# Side-chain substitutions in a minibinder against a Pseudomonadota nucleotidyltransferase domain-containing protein

Target sequence: MTGMDLTPEQGATLQVLLRRFLPGVTVWAYGSRVKGTARPYSDLDLMVFTTPAQSSLVSELREALDESNLPFLVDVLVWDDLPASFHRNIEEKYAVVQEGNENQR

Starting binder, 74 residues: MKRKKSKEEKLKRFAKAIFKLYLDYVDDNGGDFDFDALDRFVREFLPDDGEYDFDELRDYAFEALEDYLERRKR

Structure prediction before any mutation:
């Protein structure tokens, strides 16, 4: 949870939900909370490296994050839905939130 | 049955993500909200698989800009 400008409690909430819905899936954070420009209400931007078969799990995660005690919106995008030019932008500044076991898609 | 809602939500999320990358550009270029630049960002990141319509993606990206500017008034 380092590098995301979150309280320990906020980080714990996030970790619980990620482990519950996307166990073993790589998850990155990017955006203002990673760049150090975030305010307390700034969105948390997440990138998840899920497969198409996991799309319902991503939807459930989004609902759970929306219902959580986090005081900001959490935006979740799927890596494989994005073009390479977008990937390059994210790769310049990100933090690893969860290490995945994925060596294949 | 209609599954347009799910595709539309995906489109909105993508447009918002493009807008956030545009904010990095704004910051690097002196804080000016250049609307032509946002239009170029939408064109640059439009997937070439035909799943998303440019006009819809652009409209949602500009909606995100309006929301952002409204929040900054405070």
């Amino acid at each position: 949870m380092t590098g995301m400008d979150l309280t320990p409690e906020q980080g714990a909430t996030l970790q619980v939900l990620l482990r519950r819905f996307l166990p073993g899936v790589t998850v990155w954070a990017y955006g203002s909370r990673v760049k150090g420009t975030a305010r307390p209400y700034s969105d948390l931007d997440l990138m998840v490296f899920t497969t198409p078969a996991q799309s319902s799990l991503v939807s459930e995660l989004r609902e759970a994050l929306d219902e959580s005690n986090l005081p900001f919106l959490v935006d979740v995008l799927v890596w494989d839905d994005l073009p390479a030019s977008f990937h390059r932008n994210i790769e310049e500044k990100y933090a690893v939130v969860q290490e995945g076991n994925e060596n294949q898609r | 049955m209609k599954r347009k809602k799910s595709k539309e939500e995906k489109l909105k999320r993508f447009a918002k993500a493009i807008f956030k990358l545009y904010l990095d550009y704004v910051d690097d270029n002196g804080g000016d909200f250049d609307f032509d630049a946002l239009d170029r960002f939408v064109r640059e990141f439009l997937p070439d698989d035909g799943e998303y319509d440019f006009d819809e993606l652009r409209d949602y990206a500009f909606e995100a800009l309006e929301d952002y500017l409204e929040r900054r008034k405070r």

The site on this nucleotidyltransferase domain-containing protein included an acidic cluster (D43, D45 and D75), the basic residues K35 and R62, and a stretch from D81 to I90 with nonpolar side chains at L82, P83 and F86. The starting binder met it mainly through helix 1, with F45 contributing from helix 2.

All structures and binding changes described here were computed from modelled interfaces, and none was measured. Each mutant was made from the best design so far and compared with it. Substitutions always refer to the binder.

## 1. L46->A + P47->G

Neither L46 in helix 2 nor P47 in the following loop touched the target steadily. The mutant was predicted to bind more tightly and was carried forward. The new residues made no steady contact either, but binder K10 now packed against target D81, and binder Y52 hydrogen-bonded to the D81 backbone. A more flexible loop may have allowed this adjustment.

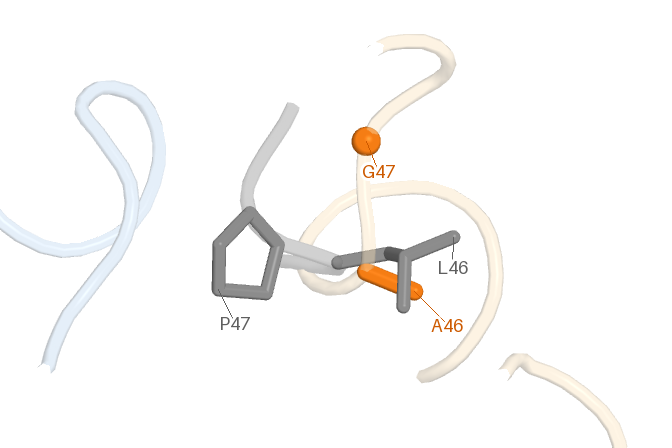
L46->A + P47->G, with the old binder overlaid on the new pose; close-ups show old side chains in gray, new ones in orange and target residues, when near enough, in blue. Throughout, dashed lines are the polar contacts of just the one model drawn; the text goes by what most predictions agree on, which may be fewer bonds.

## 2. R13->W + A17->L + E44->S

In helix 1, R13 lay against target R62 and L77, and A17 against target F86; E44 in helix 2 made a backbone hydrogen bond to target S85. Predicted binding was far weaker, and the mutant could not be placed reliably. The two larger side chains may have crowded the interface.

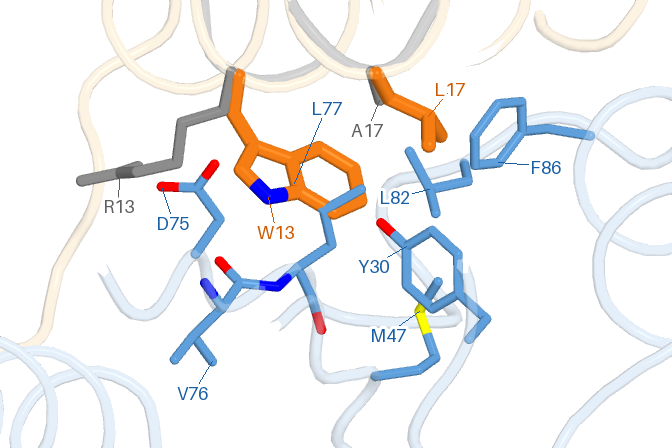
R13->W + A17->L overlaid on the earlier pose, near target L77, L82 and F86.

## 3. K7->Q + D49->E + E51->I

K7 in helix 1 and D49 in the loop had no lasting contacts, while loop residue E51 grazed target L82. This combination was predicted to bind more tightly and became the best design so far. E49 and I51 both packed against target P83, and E49 hydrogen-bonded to the backbone of target A84; Q7 stayed clear. Extra reach at 49 and a nonpolar group at 51 probably helped cover the proline ring.

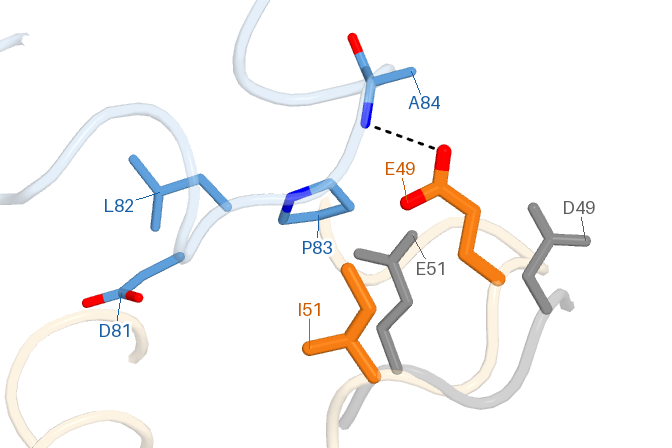
D49->E + E51->I beside target D81, L82, P83 and A84.

## 4. R13->N + F45->E

R13 rested on target R62 and L77. F45 lay against target S85, F86 and N89, with a backbone hydrogen bond to S85. The mutant was predicted to bind much more weakly, with no dependable pose. Placing a carboxylate against an aromatic ring was plausibly costly, although shortening residue 13 could also have contributed.

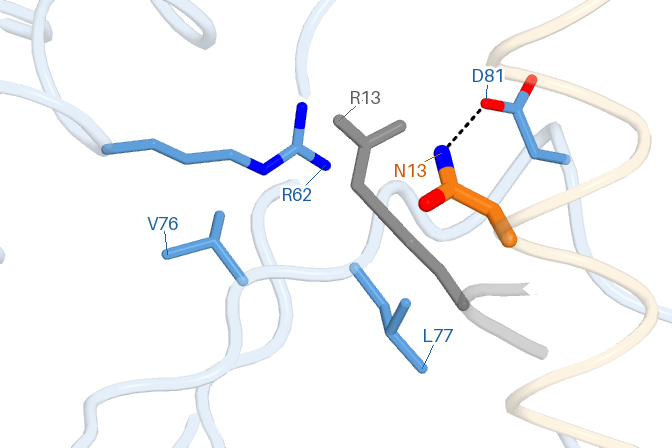
R13->N near target R62, V76, L77 and D81.

## 5. F14->D + D24->E

On helix 1, F14 packed against target L82, P83 and F86, and D24 formed a salt bridge with target K35. Much weaker binding was predicted, and the binder's position became uncertain. Suspicion fell mainly on D14, which replaced a large hydrophobic ring with a charge facing a nonpolar patch, whereas E24 kept its charge.

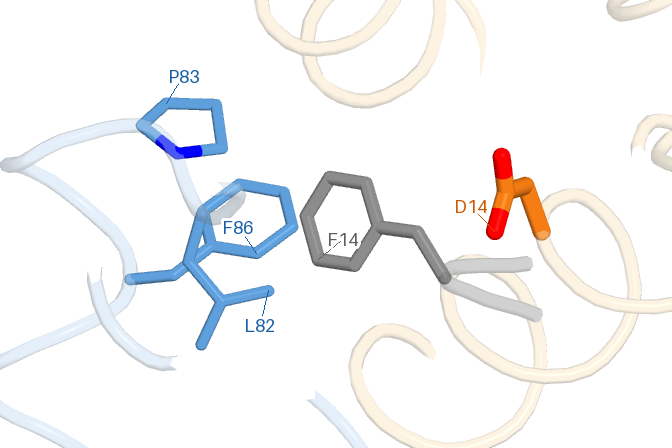
F14->D opposite target L82, P83 and F86.

## 6. D24->L + D28->V

D24 paired with target K35, while D28, a turn further along helix 1, had no steady partner. The pair was predicted to bind far more weakly, and no trustworthy pose emerged. Removing two acidic groups from this end of the helix may have left it poorly matched to the polar surface around the target lysine.

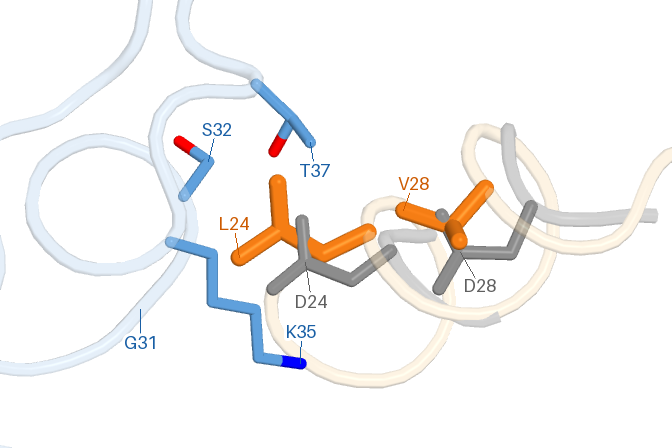
D24->L + D28->V overlaid on the earlier pose, near target S32, K35 and T37.

## 7. D39->E + F45->M

In helix 2, D39 had no regular contact, whereas F45 engaged target S85, F86 and N89. The prediction was for tighter binding, and both substitutions were kept. M45 still packed against target F86 and N89 and formed a backbone-to-backbone hydrogen bond with F86; E39 remained out of contact. Flexible, nonpolar methionine may have let the backbones fit together better, although binder R13, K16 and A17 each lost some packing.

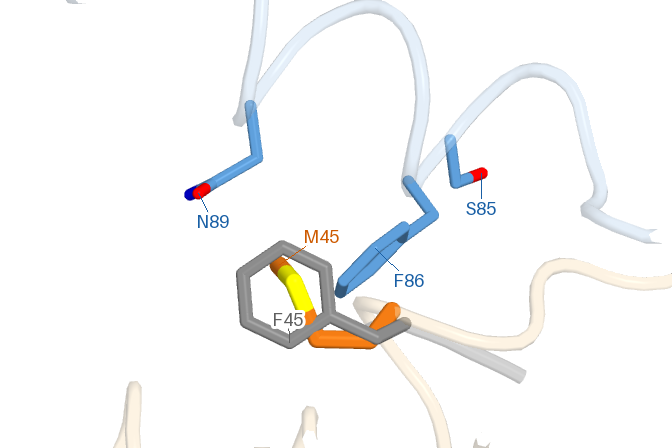
F45->M beside target S85, F86 and N89.

## 8. R13->L + L21->N + Y52->H

R13 touched target R62 despite their like charges, L21 in helix 1 packed against target F86, and Y52 bonded to the target D81 backbone. Predicted binding weakened greatly. The binder shifted, and although N21 hydrogen-bonded to target N89, L13 only brushed the surface and H52 lost its bond. Binder K10 also left target D81, and binder F14 left target L82. These losses probably outweighed the new contacts.

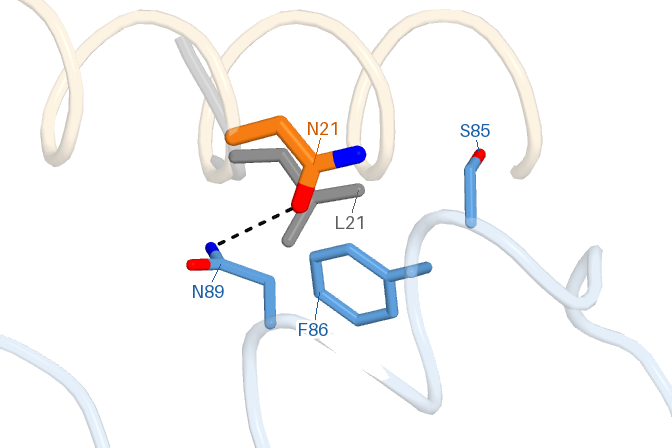
L21->N near target S85, F86 and N89, with the old binder overlaid on the new pose.

## 9. K10->G + K20->H

Both lysines sat in helix 1 and formed salt bridges, K10 with target D81 and K20 with target D43, D45 and D75. The mutant was predicted to bind far more weakly. G10 made no steady contact, and H20 offered hydrogen bonds to target D43 and D45 but no salt bridges. A largely neutral histidine was probably a poor partner for three carboxylates.

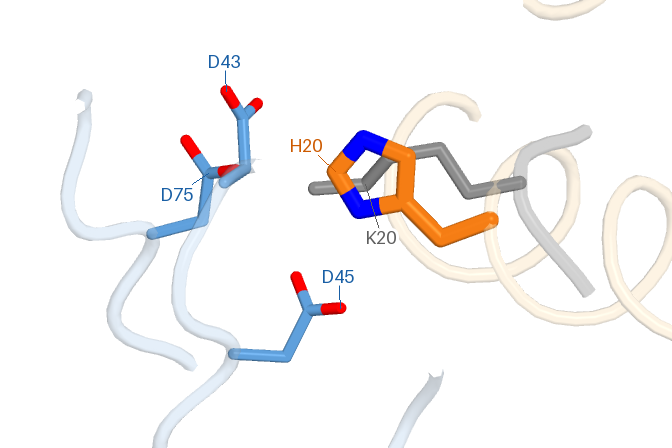
K20->H facing target D43, D45 and D75.

## 10. R13->Y + L21->H

R13 lay against target R62, and L21 against target F86. Binding was predicted to be much weaker. Y13 still packed on target R62, while H21 traded its packing for a hydrogen bond to target N89, and binder M45 lost its backbone bond to target F86. As in mutant 8, relieving the apparent arginine repulsion brought no net benefit alongside a polar residue at 21.

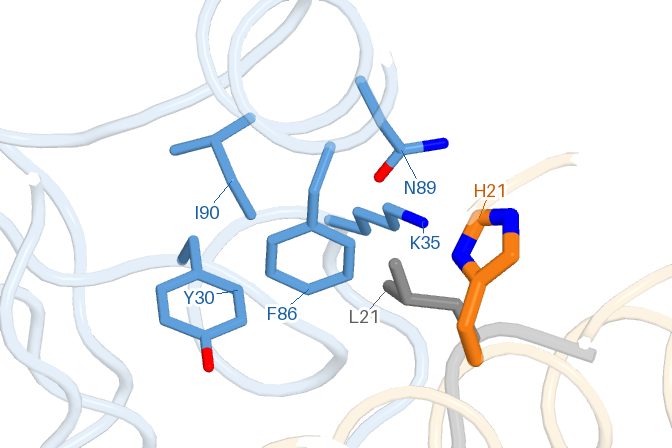
L21->H near target Y30, F86 and N89.

## 11. K10->R + M45->R + E49->I

K10 paired with target D81, M45 engaged target F86 and N89, and E49 contacted target P83 and the A84 backbone. This mutant was predicted to bind far more weakly and lacked a reliable pose. Together with mutant 4, it suggested that position 45 tolerated neither charge, although isoleucine at 49 also lacked any side-chain hydrogen-bonding group.

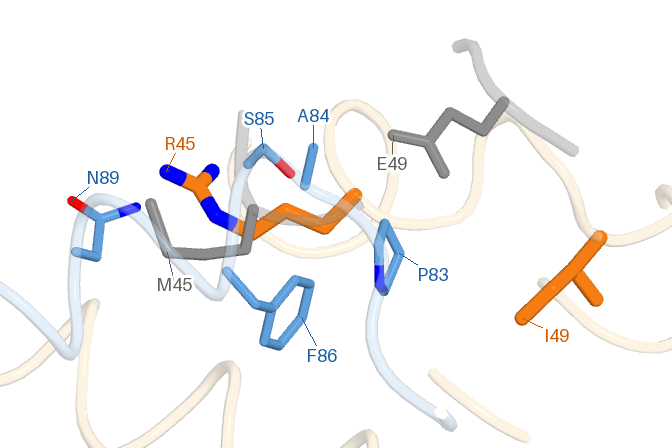
M45->R + E49->I near target P83, A84, F86 and N89.

## 12. K10->V + K20->R

K10 bridged to target D81, and K20 to all three aspartates of the target's acidic cluster. A large loss of binding was predicted. V10 touched target D81 without pairing with its charge. R20 bridged only to target D45 and D75, and binder K16 lost its bridge to D75. Positive charge at 20 was thus insufficient here, perhaps because the broader guanidinium disturbed the network, or because K10 was gone.

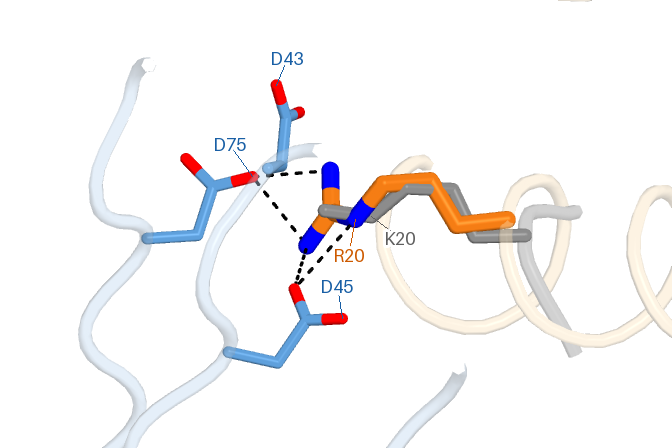
K20->R facing target D43, D45 and D75.

## 13. D32->P + A37->S

D32, in the loop after helix 1, and A37, in helix 2, had no steady contact with the target. The mutant was predicted to bind more tightly and became the best design so far. Neither new residue touched the target steadily, though binder K16 regained its packing against target D75. Proline may have stiffened the loop, but the contacts did not clearly explain the gain.

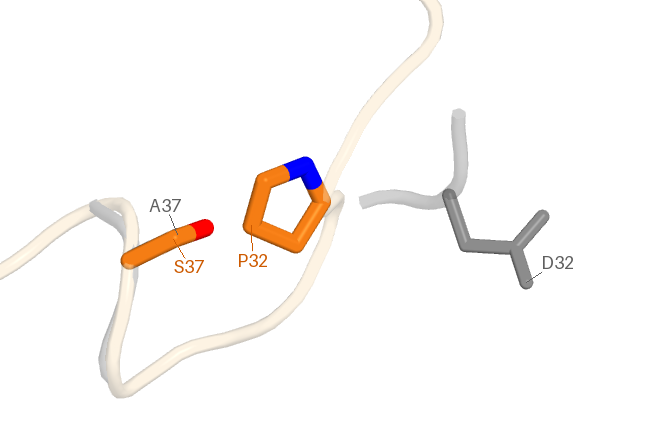
D32->P + A37->S, with the old binder overlaid on the new pose.

## 14. K20->F + G47->T

K20 held the target's acidic cluster, and G47 by now made a backbone hydrogen bond to target S85. Predicted binding fell sharply. The pose shifted, with F20 packing against target D75 and L77 and T47 making no lasting contact. Binder R13 replaced K10 as the partner of target D81. Nonpolar packing apparently could not make up for the lost salt bridges and backbone bond.

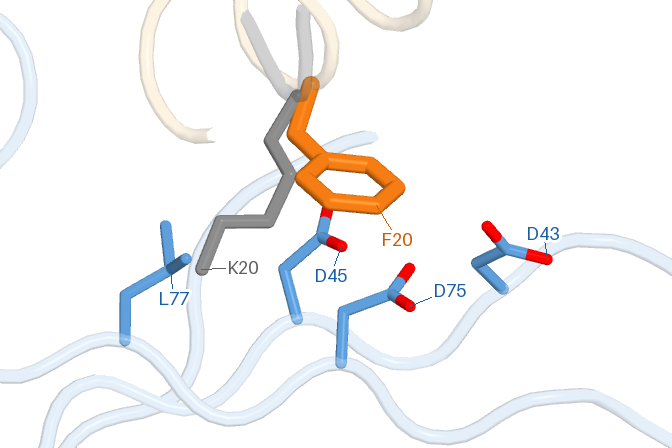
K20->F near target D43, D45, D75 and L77, with the old binder overlaid on the new pose.

## 15. D28->E + D55->E

Neither D28 in helix 1 nor D55 in helix 3 had a steady target partner. Predicted binding was essentially unchanged, and the substitutions were not kept. E28 just reached target K35, and E55 stayed away from the interface. Lengthening these peripheral acids preserved their charge and seemed to matter little.

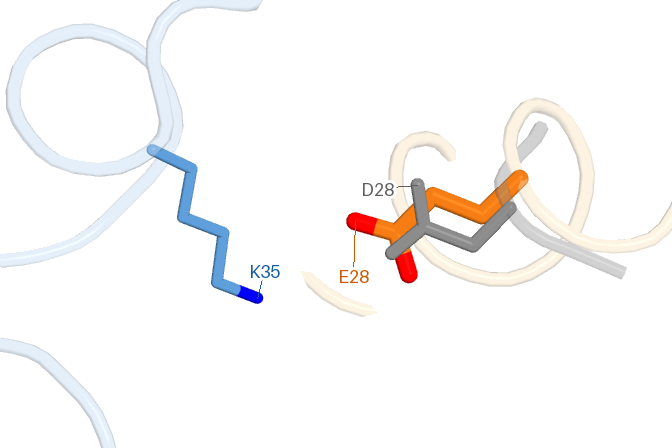
D28->E near target K35.

## 16. K20->E + Y52->M

K20 formed its three salt bridges, and Y52 hydrogen-bonded to the target D81 backbone. The mutant was predicted to bind much more weakly. E20 placed a negative charge beside target D43, D45 and D75, probably turning attraction into repulsion. M52, lacking a hydroxyl, only grazed target D81 and L82.

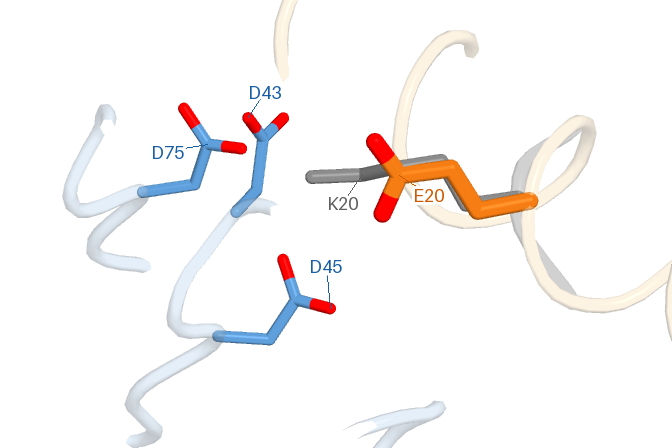
K20->E facing target D43, D45 and D75.

## 17. L21->A + D24->E

L21 packed against target Y30 and F86, and D24 paired with target K35. The mutant was predicted to bind about as tightly as before and was not adopted. A21 made only glancing contact, while E24 touched target S32 and hydrogen-bonded to target T37. Binder A17 gained packing on target F86 as M45 lost its backbone bond there, so gains and losses may have balanced. The tolerance of E24 further implicated F14->D in mutant 5.

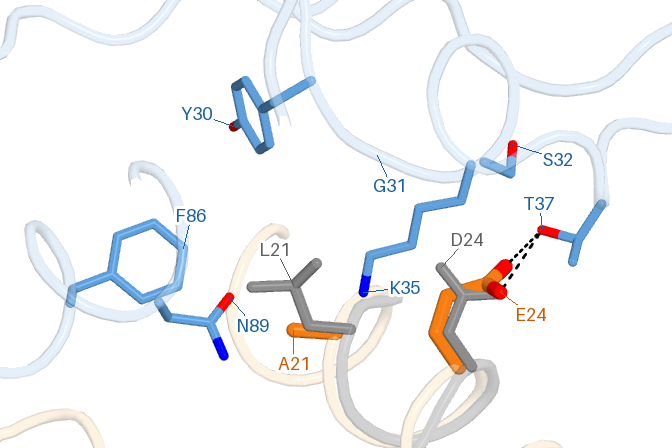
L21->A + D24->E near target Y30, S32, K35, T37 and F86.

## The resulting design and what the target favored

The best design overall was mutant 13, which accumulated the substitutions of mutants 1, 3, 7 and 13. It was predicted to bind far more tightly than the starting binder, with a confidently modelled interface.

Final sequence: MKRKKSQEEKLKRFAKAIFKLYLDYVDDNGGPFDFDSLERFVREMAGDEGIYDFDELRDYAFEALEDYLERRKR

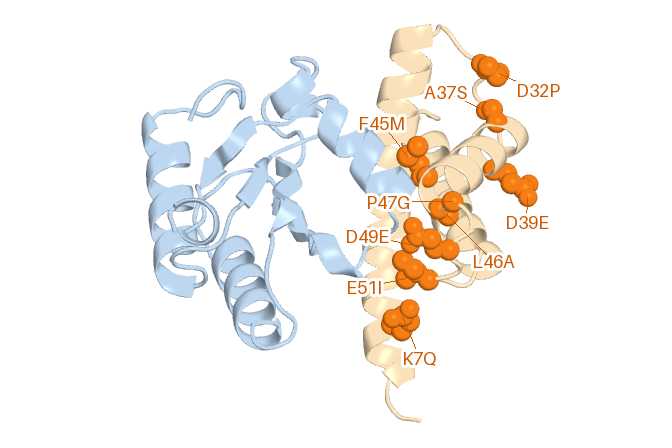
The final complex, with the target in pale blue, the binder in pale orange and side chains that differ from the start as orange spheres.

Because substitutions always came in groups, the preferences of individual positions remained inferences. On helix 1, the predictions favored lysines at 16 and 20 facing target D43, D45 and D75, and at 10 facing target D81. They also favored keeping R13, despite its proximity to target R62, and an acidic residue at 24, whether aspartate or glutamate.

Around target L82, P83 and F86, they favored nonpolar side chains: binder F14, M45 and I51, with leucine or alanine at 21. Hydrogen bonds from binder M45, G47, E49 and Y52 to the target's D81 to F86 stretch completed this surface.

The changes to avoid, judging by predicted binding, were a charge at binder position 14 or 45, a polar residue at 21, and replacement of K10, R13, K20 or Y52. The predicted gains all left the contact residues of helix 1 intact and came from changes mainly in helix 2 and its flanking loops.